Interviewer: What surface does the binder cover on this bacterial RanBP2-type domain-containing protein?

The target: MKLIYTHENKLLVENARNLLQMEGIETVMKNEFSSGAAGDLAPLDTWPELWLVDEIQLEKANALLEKMAEQAEGNDWRCNNCQEVNGAAFEVCWSCGSPA

The starting minibinder, 92 residues long: SKEEEKLLEKFIKEAKARAEALKEQVRNYPVEKETEAVKKRKEELVEEIDKHMAPTLKQIEKLKDPKDKMNLLIKYQPGMIIAILKKLKELQ

The two are predicted to dock like this:
Amino acid sequence: MKLIYTHENKLLVENARNLLQMEGIETVMKNEFSSGAAGDLAPLDTWPELWLVDEIQLEKANALLEKMAEQAEGNDWRCNNCQEVNGAAFEVCWSCGSPA
Amino acid sequence: SKEEEKLLEKFIKEAKARAEALKEQVRNYPVEKETEAVKKRKEELVEEIDKHMAPTLKQIEKLKDPKDKMNLLIKYQPGMIIAILKKLKELQ
Repeated sequence: MKLIYTHENKLLVENARNLLQMEGIETVMKNEFSSGAAGDLAPLDTWPELWLVDEIQLEKANALLEKMAEQAEGNDWRCNNCQEVNGAAFEVCWSCGSPA
Repeated sequence: SKEEEKLLEKFIKEAKARAEALKEQVRNYPVEKETEAVKKRKEELVEEIDKHMAPTLKQIEKLKDPKDKMNLLIKYQPGMIIAILKKLKELQ
């Protein structure tokens, strides 16, 4: 197995697991019990980790995770049709369905 | 397929649970002084999470293919989570 994703916030690791599962990529999550807000910062860094089971899928898994990270980093955009503000991950307007 | 519909139901449930968990992370975020301004800012961030979730859930209802619905759910949450966490760290 090979480590392919980790983050201090488990919610992002859980989302990454869903992305890979949707594409038929099996993973194992480690350190999933890193504490909530009250104990998130243990002295030893034990971030949740996502491990790829079948390493032949490594290129596909990395490409999916890289695309997800790129979509998360973009700026908000305003819909030209209805003027609603959309998060960068929306390829079409959440309000009216018009393309970006 | 029936398998894709079951996976979609799981992903919707988990996406909703993640949004609620993020709200709890906001509410429980440690600050030196829990002033009224900090409390109000935390409430605004909690409301912002719903402002992202509600339109996303409405948009998946307009799609037909379970895989397209799952794509929409999975694509939007990282940006929302990252944006909320950045704003939350500013409370220090």

Designer: A helical face bearing the target's Leu11, Asn15, Asn18 and Met22, plus a loop region around its Phe90 and Trp94. The binder's first and third helices supply most of the starting contacts. All structures and outcomes here are computed, not measured, with each effect judged by comparing predicted interfaces.

Interviewer: The first replacement in the binder is G79V, in helix 3, where glycine grazes the target's Ala72. What happens?

Designer: It ranks about level with the start. Valine rests against Ala72, but that small nonpolar contact brings no evident benefit, so glycine stays.

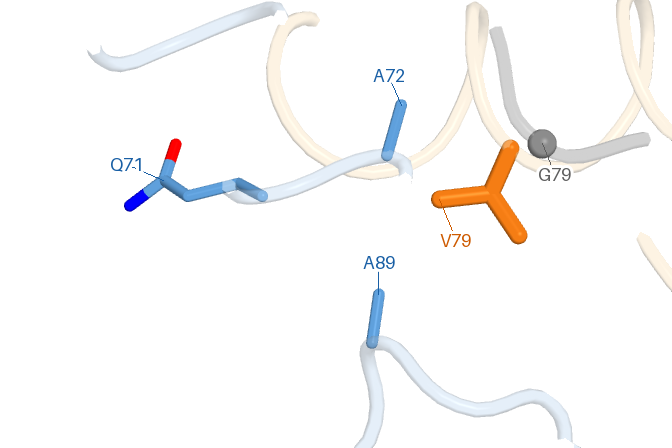
G79V beside target Gln71, Ala72 and Ala89, with the old side chain gray, the new orange and target residues blue. Dashes in these pictures mark polar contacts in a single prediction; the discussion ignores those that don't recur across predictions.

Interviewer: And L73D? That helix 3 leucine has no lasting contact with the target.

Designer: The design ranks far worse, and leucine stays. Aspartate makes no contact either, but binder Ile74 loses its backbone hydrogen bond to target Asn15, and helix 1 loses contacts with target Gln21 and Glu14. Leucine probably supports the binder's core, where a charge would disturb the helices' arrangement.

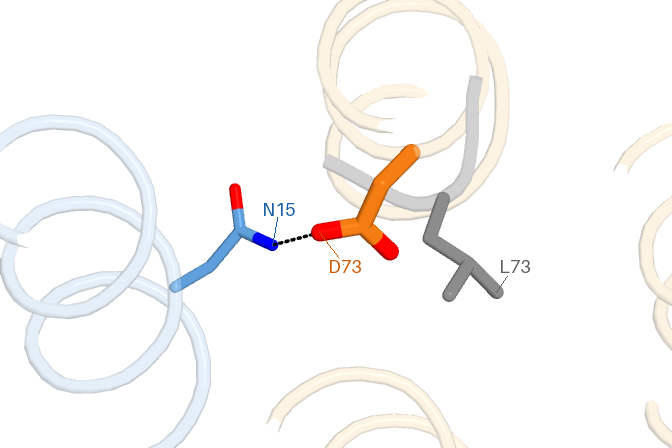
L73D near target Asn15, with the old binder overlaid on the new pose.

Interviewer: Glu61, in helix 2, also sits clear of the target. What does E61S do?

Designer: The ranking hardly moves. Serine is no more engaged, suggesting this position matters little to the interface.

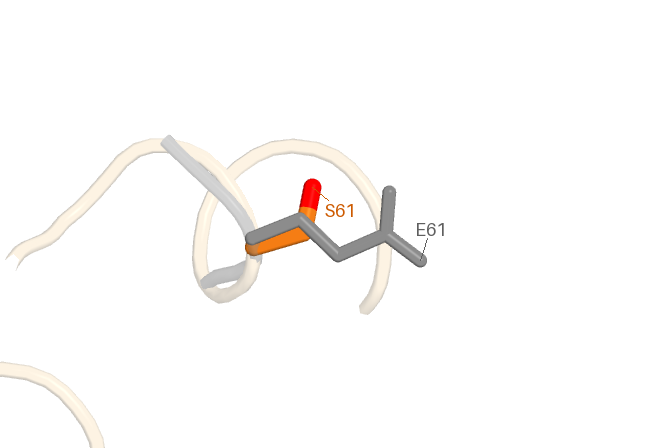
E61S, with the old binder overlaid on the new pose and no target residue close enough to draw.

Interviewer: What about T56E, where the helix 2 threonine brushes target Phe90?

Designer: It ranks much the same. Glutamate loses that touch and binder Leu72 leaves Phe90, while binder Lys51 and Tyr76 reach target Trp94 and Ala89, respectively. These shifts may cancel out.

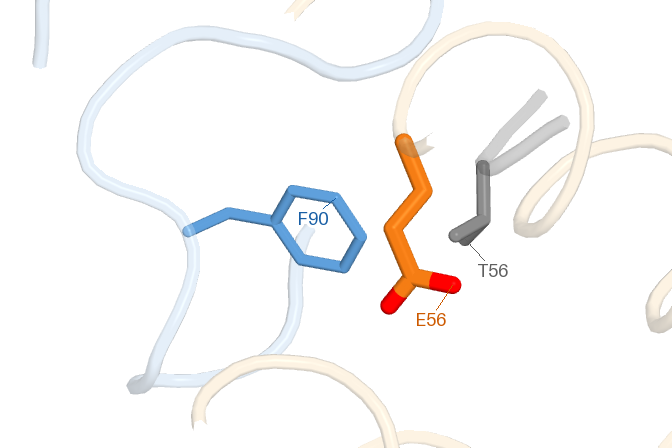
T56E beside target Phe90.

Interviewer: Next is P78N. This helix 3 proline lies against target Asn15 and Met68.

Designer: That ranks higher and becomes the running best. Asparagine keeps only the Met68 contact. Elsewhere, binder Arg18 gains a salt bridge to target Glu14, binder Leu7 reaches target Met22, and binder His52 meets target Phe90 as binder Leu72 leaves it. Proline lacks the backbone hydrogen a helix normally bonds through, so removing it may let helix 3 settle better.

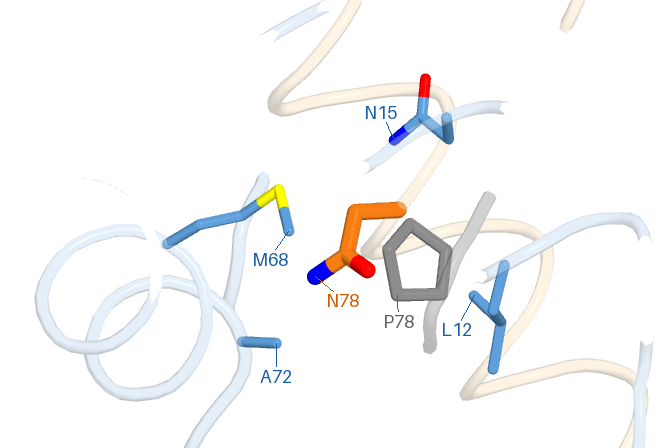
P78N among target Leu12, Asn15, Met68 and Ala72.

Interviewer: His52, in helix 2, now touches target Phe90 and Trp94. How does H52Y fare?

Designer: About even with the running best. Tyrosine holds Phe90 but not Trp94, so the larger ring seems to offer nothing extra.

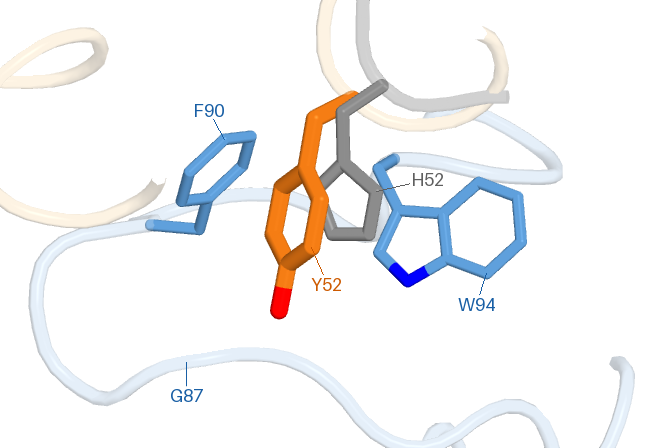
H52Y with target Gly87, Phe90 and Trp94.

Interviewer: N71Q lengthens a helix 3 side chain that leans on target Met22. Does it matter?

Designer: Not appreciably for the ranking. Glutamine still meets Met22, though binder Leu7 and Ile74 lose it. Either amide appears acceptable.

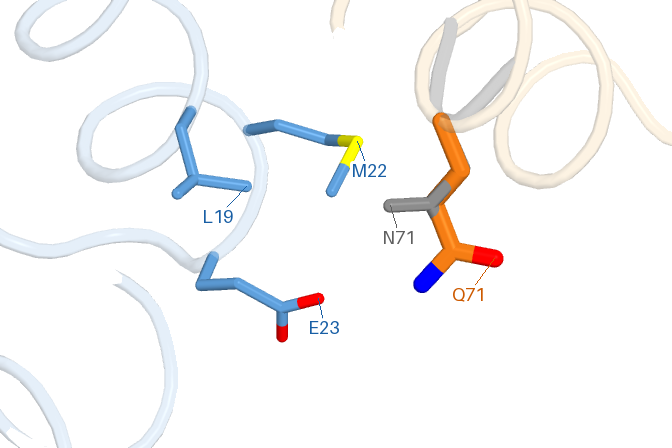
N71Q near target Leu19, Met22 and Glu23.

Interviewer: And the reverse swap, Q77N, where the helix 3 glutamine skims target Asn15?

Designer: It ranks neither higher nor lower. Asparagine skims Asn15 too, so length seems unimportant here. Binder Leu7 and Ile74 again let go of target Met22.

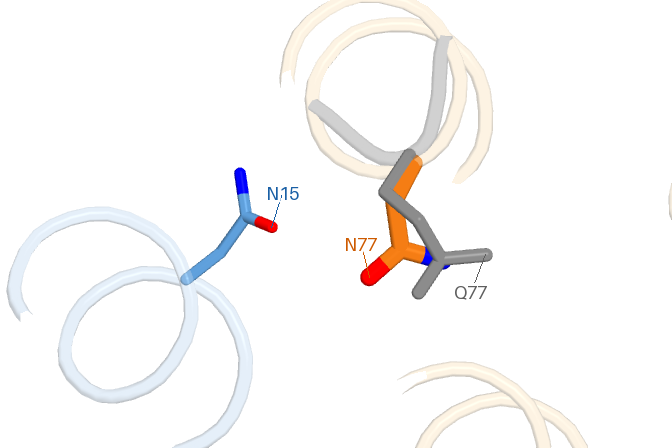
Q77N beside target Asn15.

Interviewer: P30E replaces a loop proline that stands apart from the target. What follows?

Designer: The design holds its rank. Glutamate makes no contact, and binder Arg18 loses its hydrogen bond to target Asn18 at no apparent cost. The running best still carries only P78N.

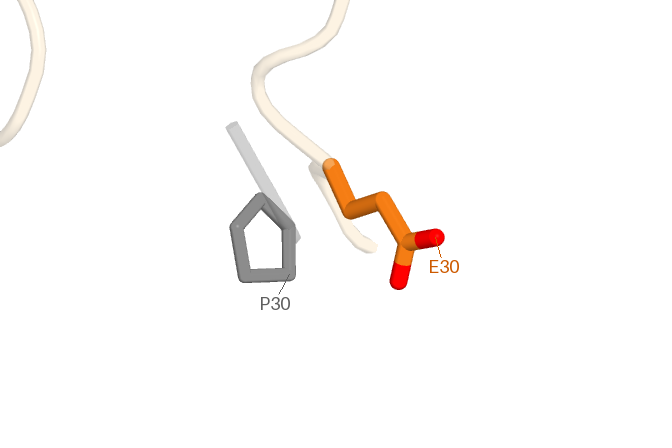
P30E, with no target residue close enough to draw.

Interviewer: What of P55M, in helix 2, where proline rests on target Trp94?

Designer: This step ranks better and joins P78N in the running best. Methionine keeps Trp94 and adds target Val92, Cys96 and Gly97. Its long, flexible, nonpolar side chain probably fits the loop more fully, and losing proline may also steady the helix.

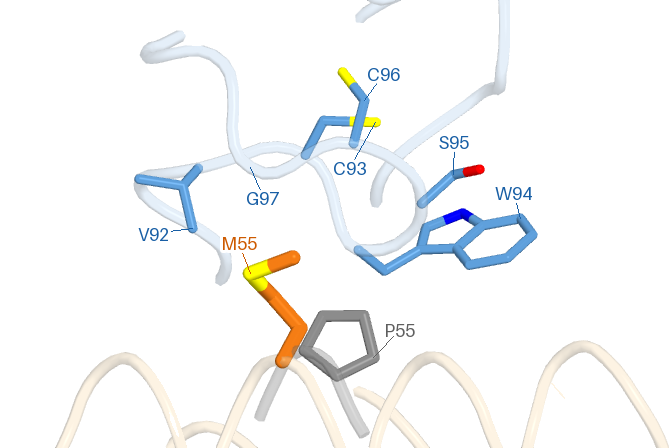
P55M beside the target loop from Val92 to Gly97, including Trp94.

Interviewer: Leu7, in helix 1, touches target Gln21 and Met22. What comes of L7Y?

Designer: No real change in rank. Tyrosine retains only Gln21, so aromatic bulk seems unnecessary at this edge.

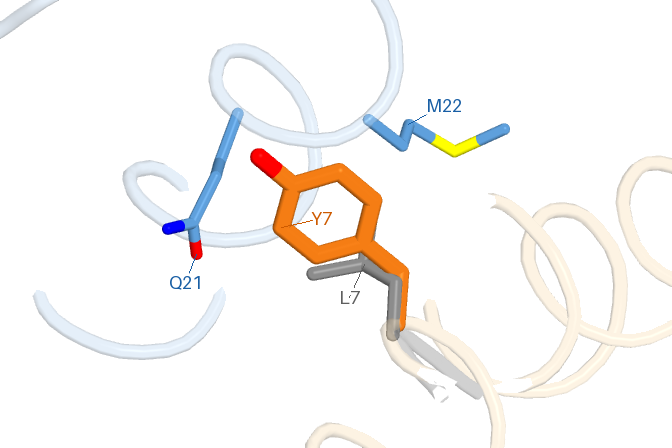
L7Y with target Gln21 and Met22.

Interviewer: Then Y76Q, in helix 3? Tyrosine lies against target Phe90 and hydrogen-bonds to the backbone of target Glu91.

Designer: The two rank about equally. Glutamine keeps both interactions and adds contact with target Val92, including a hydrogen bond to its backbone. Binder Met55 loses Val92, among other shifts, so the gains may be offset. Tyrosine stays.

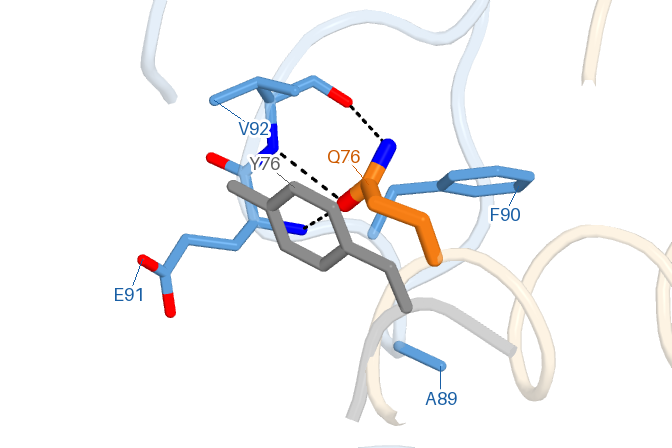
Y76Q beside target Ala89, Phe90, Glu91 and Val92.

Interviewer: Y29R puts a charge at a loop position with no regular target partner. How does it compare?

Designer: It ranks alongside the running best. Arginine finds no partner either, and binder Met55 slips off target Val92 without evident penalty.

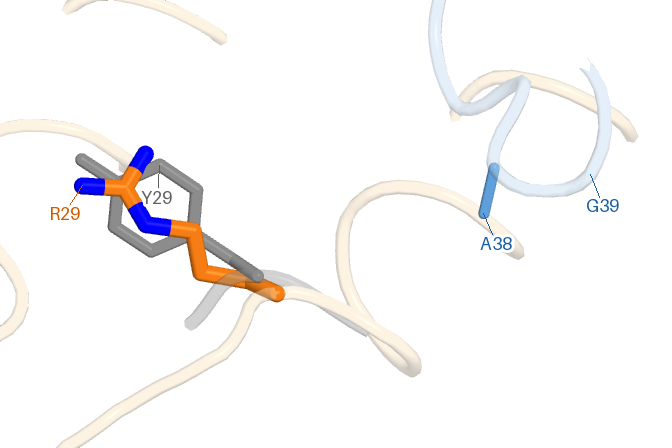
Y29R near target Ala38 and Gly39.

Interviewer: The binder's own Glu14, in helix 1, hydrogen-bonds to target Asn18. What does E14L do?

Designer: The ranking is essentially unchanged. Leucine cannot form that bond and only grazes Asn18, while binder Leu7 and Lys10 lose target Gln21. These contacts appear dispensable, perhaps because exposed polar groups can bond with water instead.

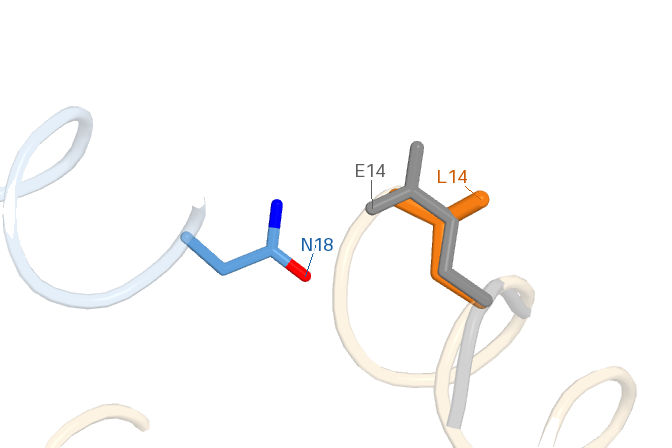
E14L beside target Asn18.

Interviewer: How about L88K, at a helix 3 leucine that doesn't engage the target?

Designer: It comes out level. Lysine forms a salt bridge with target Asp40, while binder Met55 loses target Cys96. A charge pair on the periphery may simply be worth little.

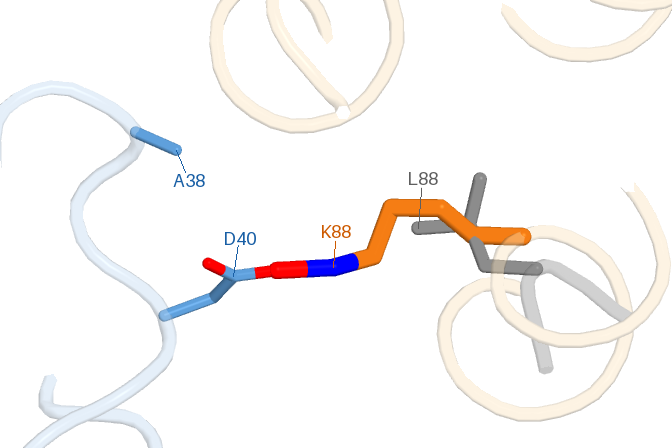
L88K near target Ala38 and Asp40.

Interviewer: Back in the loop, Tyr29 still has no partner. And Y29F?

Designer: Its rank is similar. Phenylalanine also stays clear of the target, so neither replacement suggests an interface role for this position.

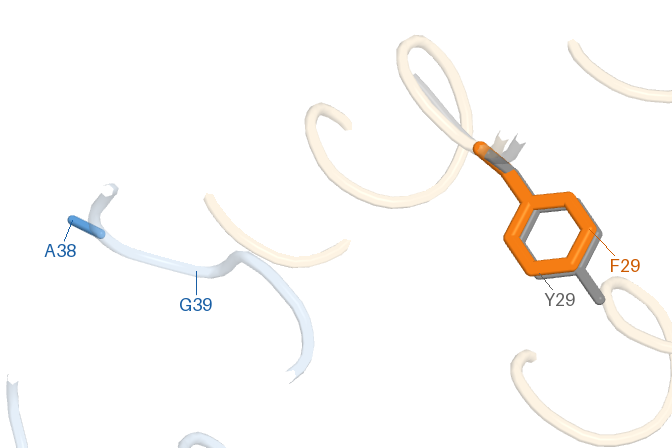
Y29F near target Ala38 and Gly39.

Interviewer: Ile81, in helix 3, nestles against target Leu11 and Leu12. What happens with I81L?

Designer: It ranks about the same. Leucine keeps both contacts, so either shape seems to suit this nonpolar patch. Binder Asn28 reaches target Ala38, while binder Met55 and Ile82 lose target Cys96 and Leu12, respectively.

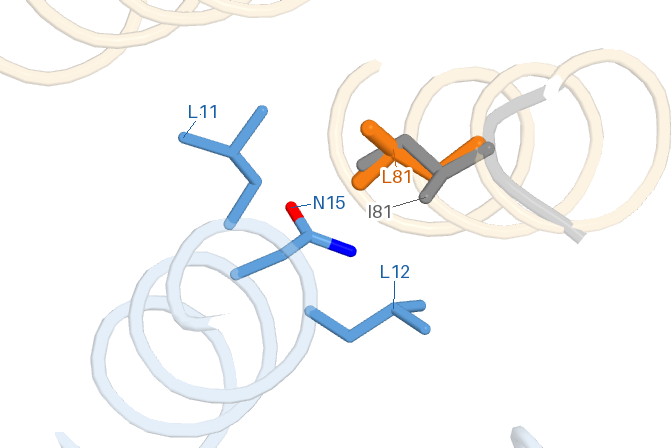
I81L with target Leu11, Leu12 and Asn15.

Interviewer: And L22M, in helix 1, where leucine also meets target Leu11?

Designer: The rank barely shifts. Methionine preserves that contact, plausibly because it is similarly nonpolar. Leucine stays.

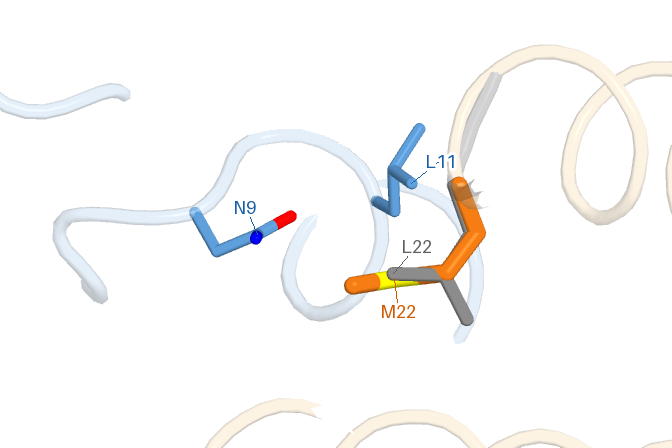
L22M near target Asn9 and Leu11.

Interviewer: Which design comes out best overall?

Designer: The one carrying just P78N and P55M. It ranks far higher than the start, and its interface is predicted with confidence.

Its sequence: SKEEEKLLEKFIKEAKARAEALKEQVRNYPVEKETEAVKKRKEELVEEIDKHMAMTLKQIEKLKDPKDKMNLLIKYQNGMIIAILKKLKELQ

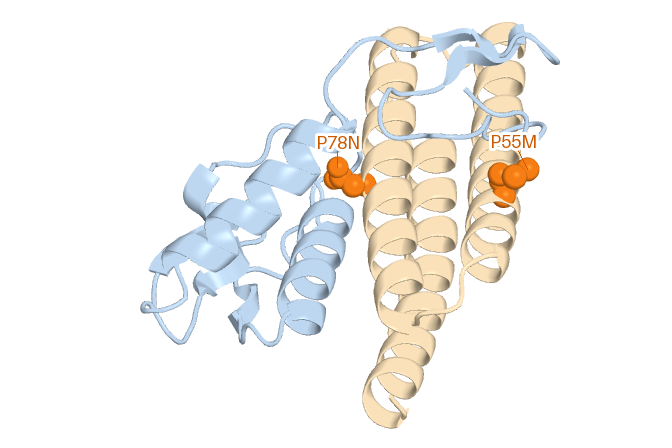
The final complex, target pale blue and binder pale orange, with side chains changed from the start as orange spheres.

Interviewer: So what does this target want from a binder?

Designer: The predictions favor nonpolar cover for its helical face: binder Leu22 and Ile81 on target Leu11, and binder Phe11, Met70 and Ile74 around target Met22. Polar links accompany these, from binder Arg18 to target Glu14 and Asn18, and from binder Lys67 and Lys75 to target Glu23 and Glu91, respectively. Most of those binder positions go unvaried, so their importance is inferred from contacts.

At the target's Phe90 and Trp94 loop, the predictions favor a long nonpolar side chain at binder position 55, with tyrosine or glutamine at 76 bonding to the target's backbone. They also prefer asparagine to proline at binder position 78. What they warn against is aspartate at 73, where leucine probably supports the fold, and expecting an extra peripheral contact alone to raise predicted affinity.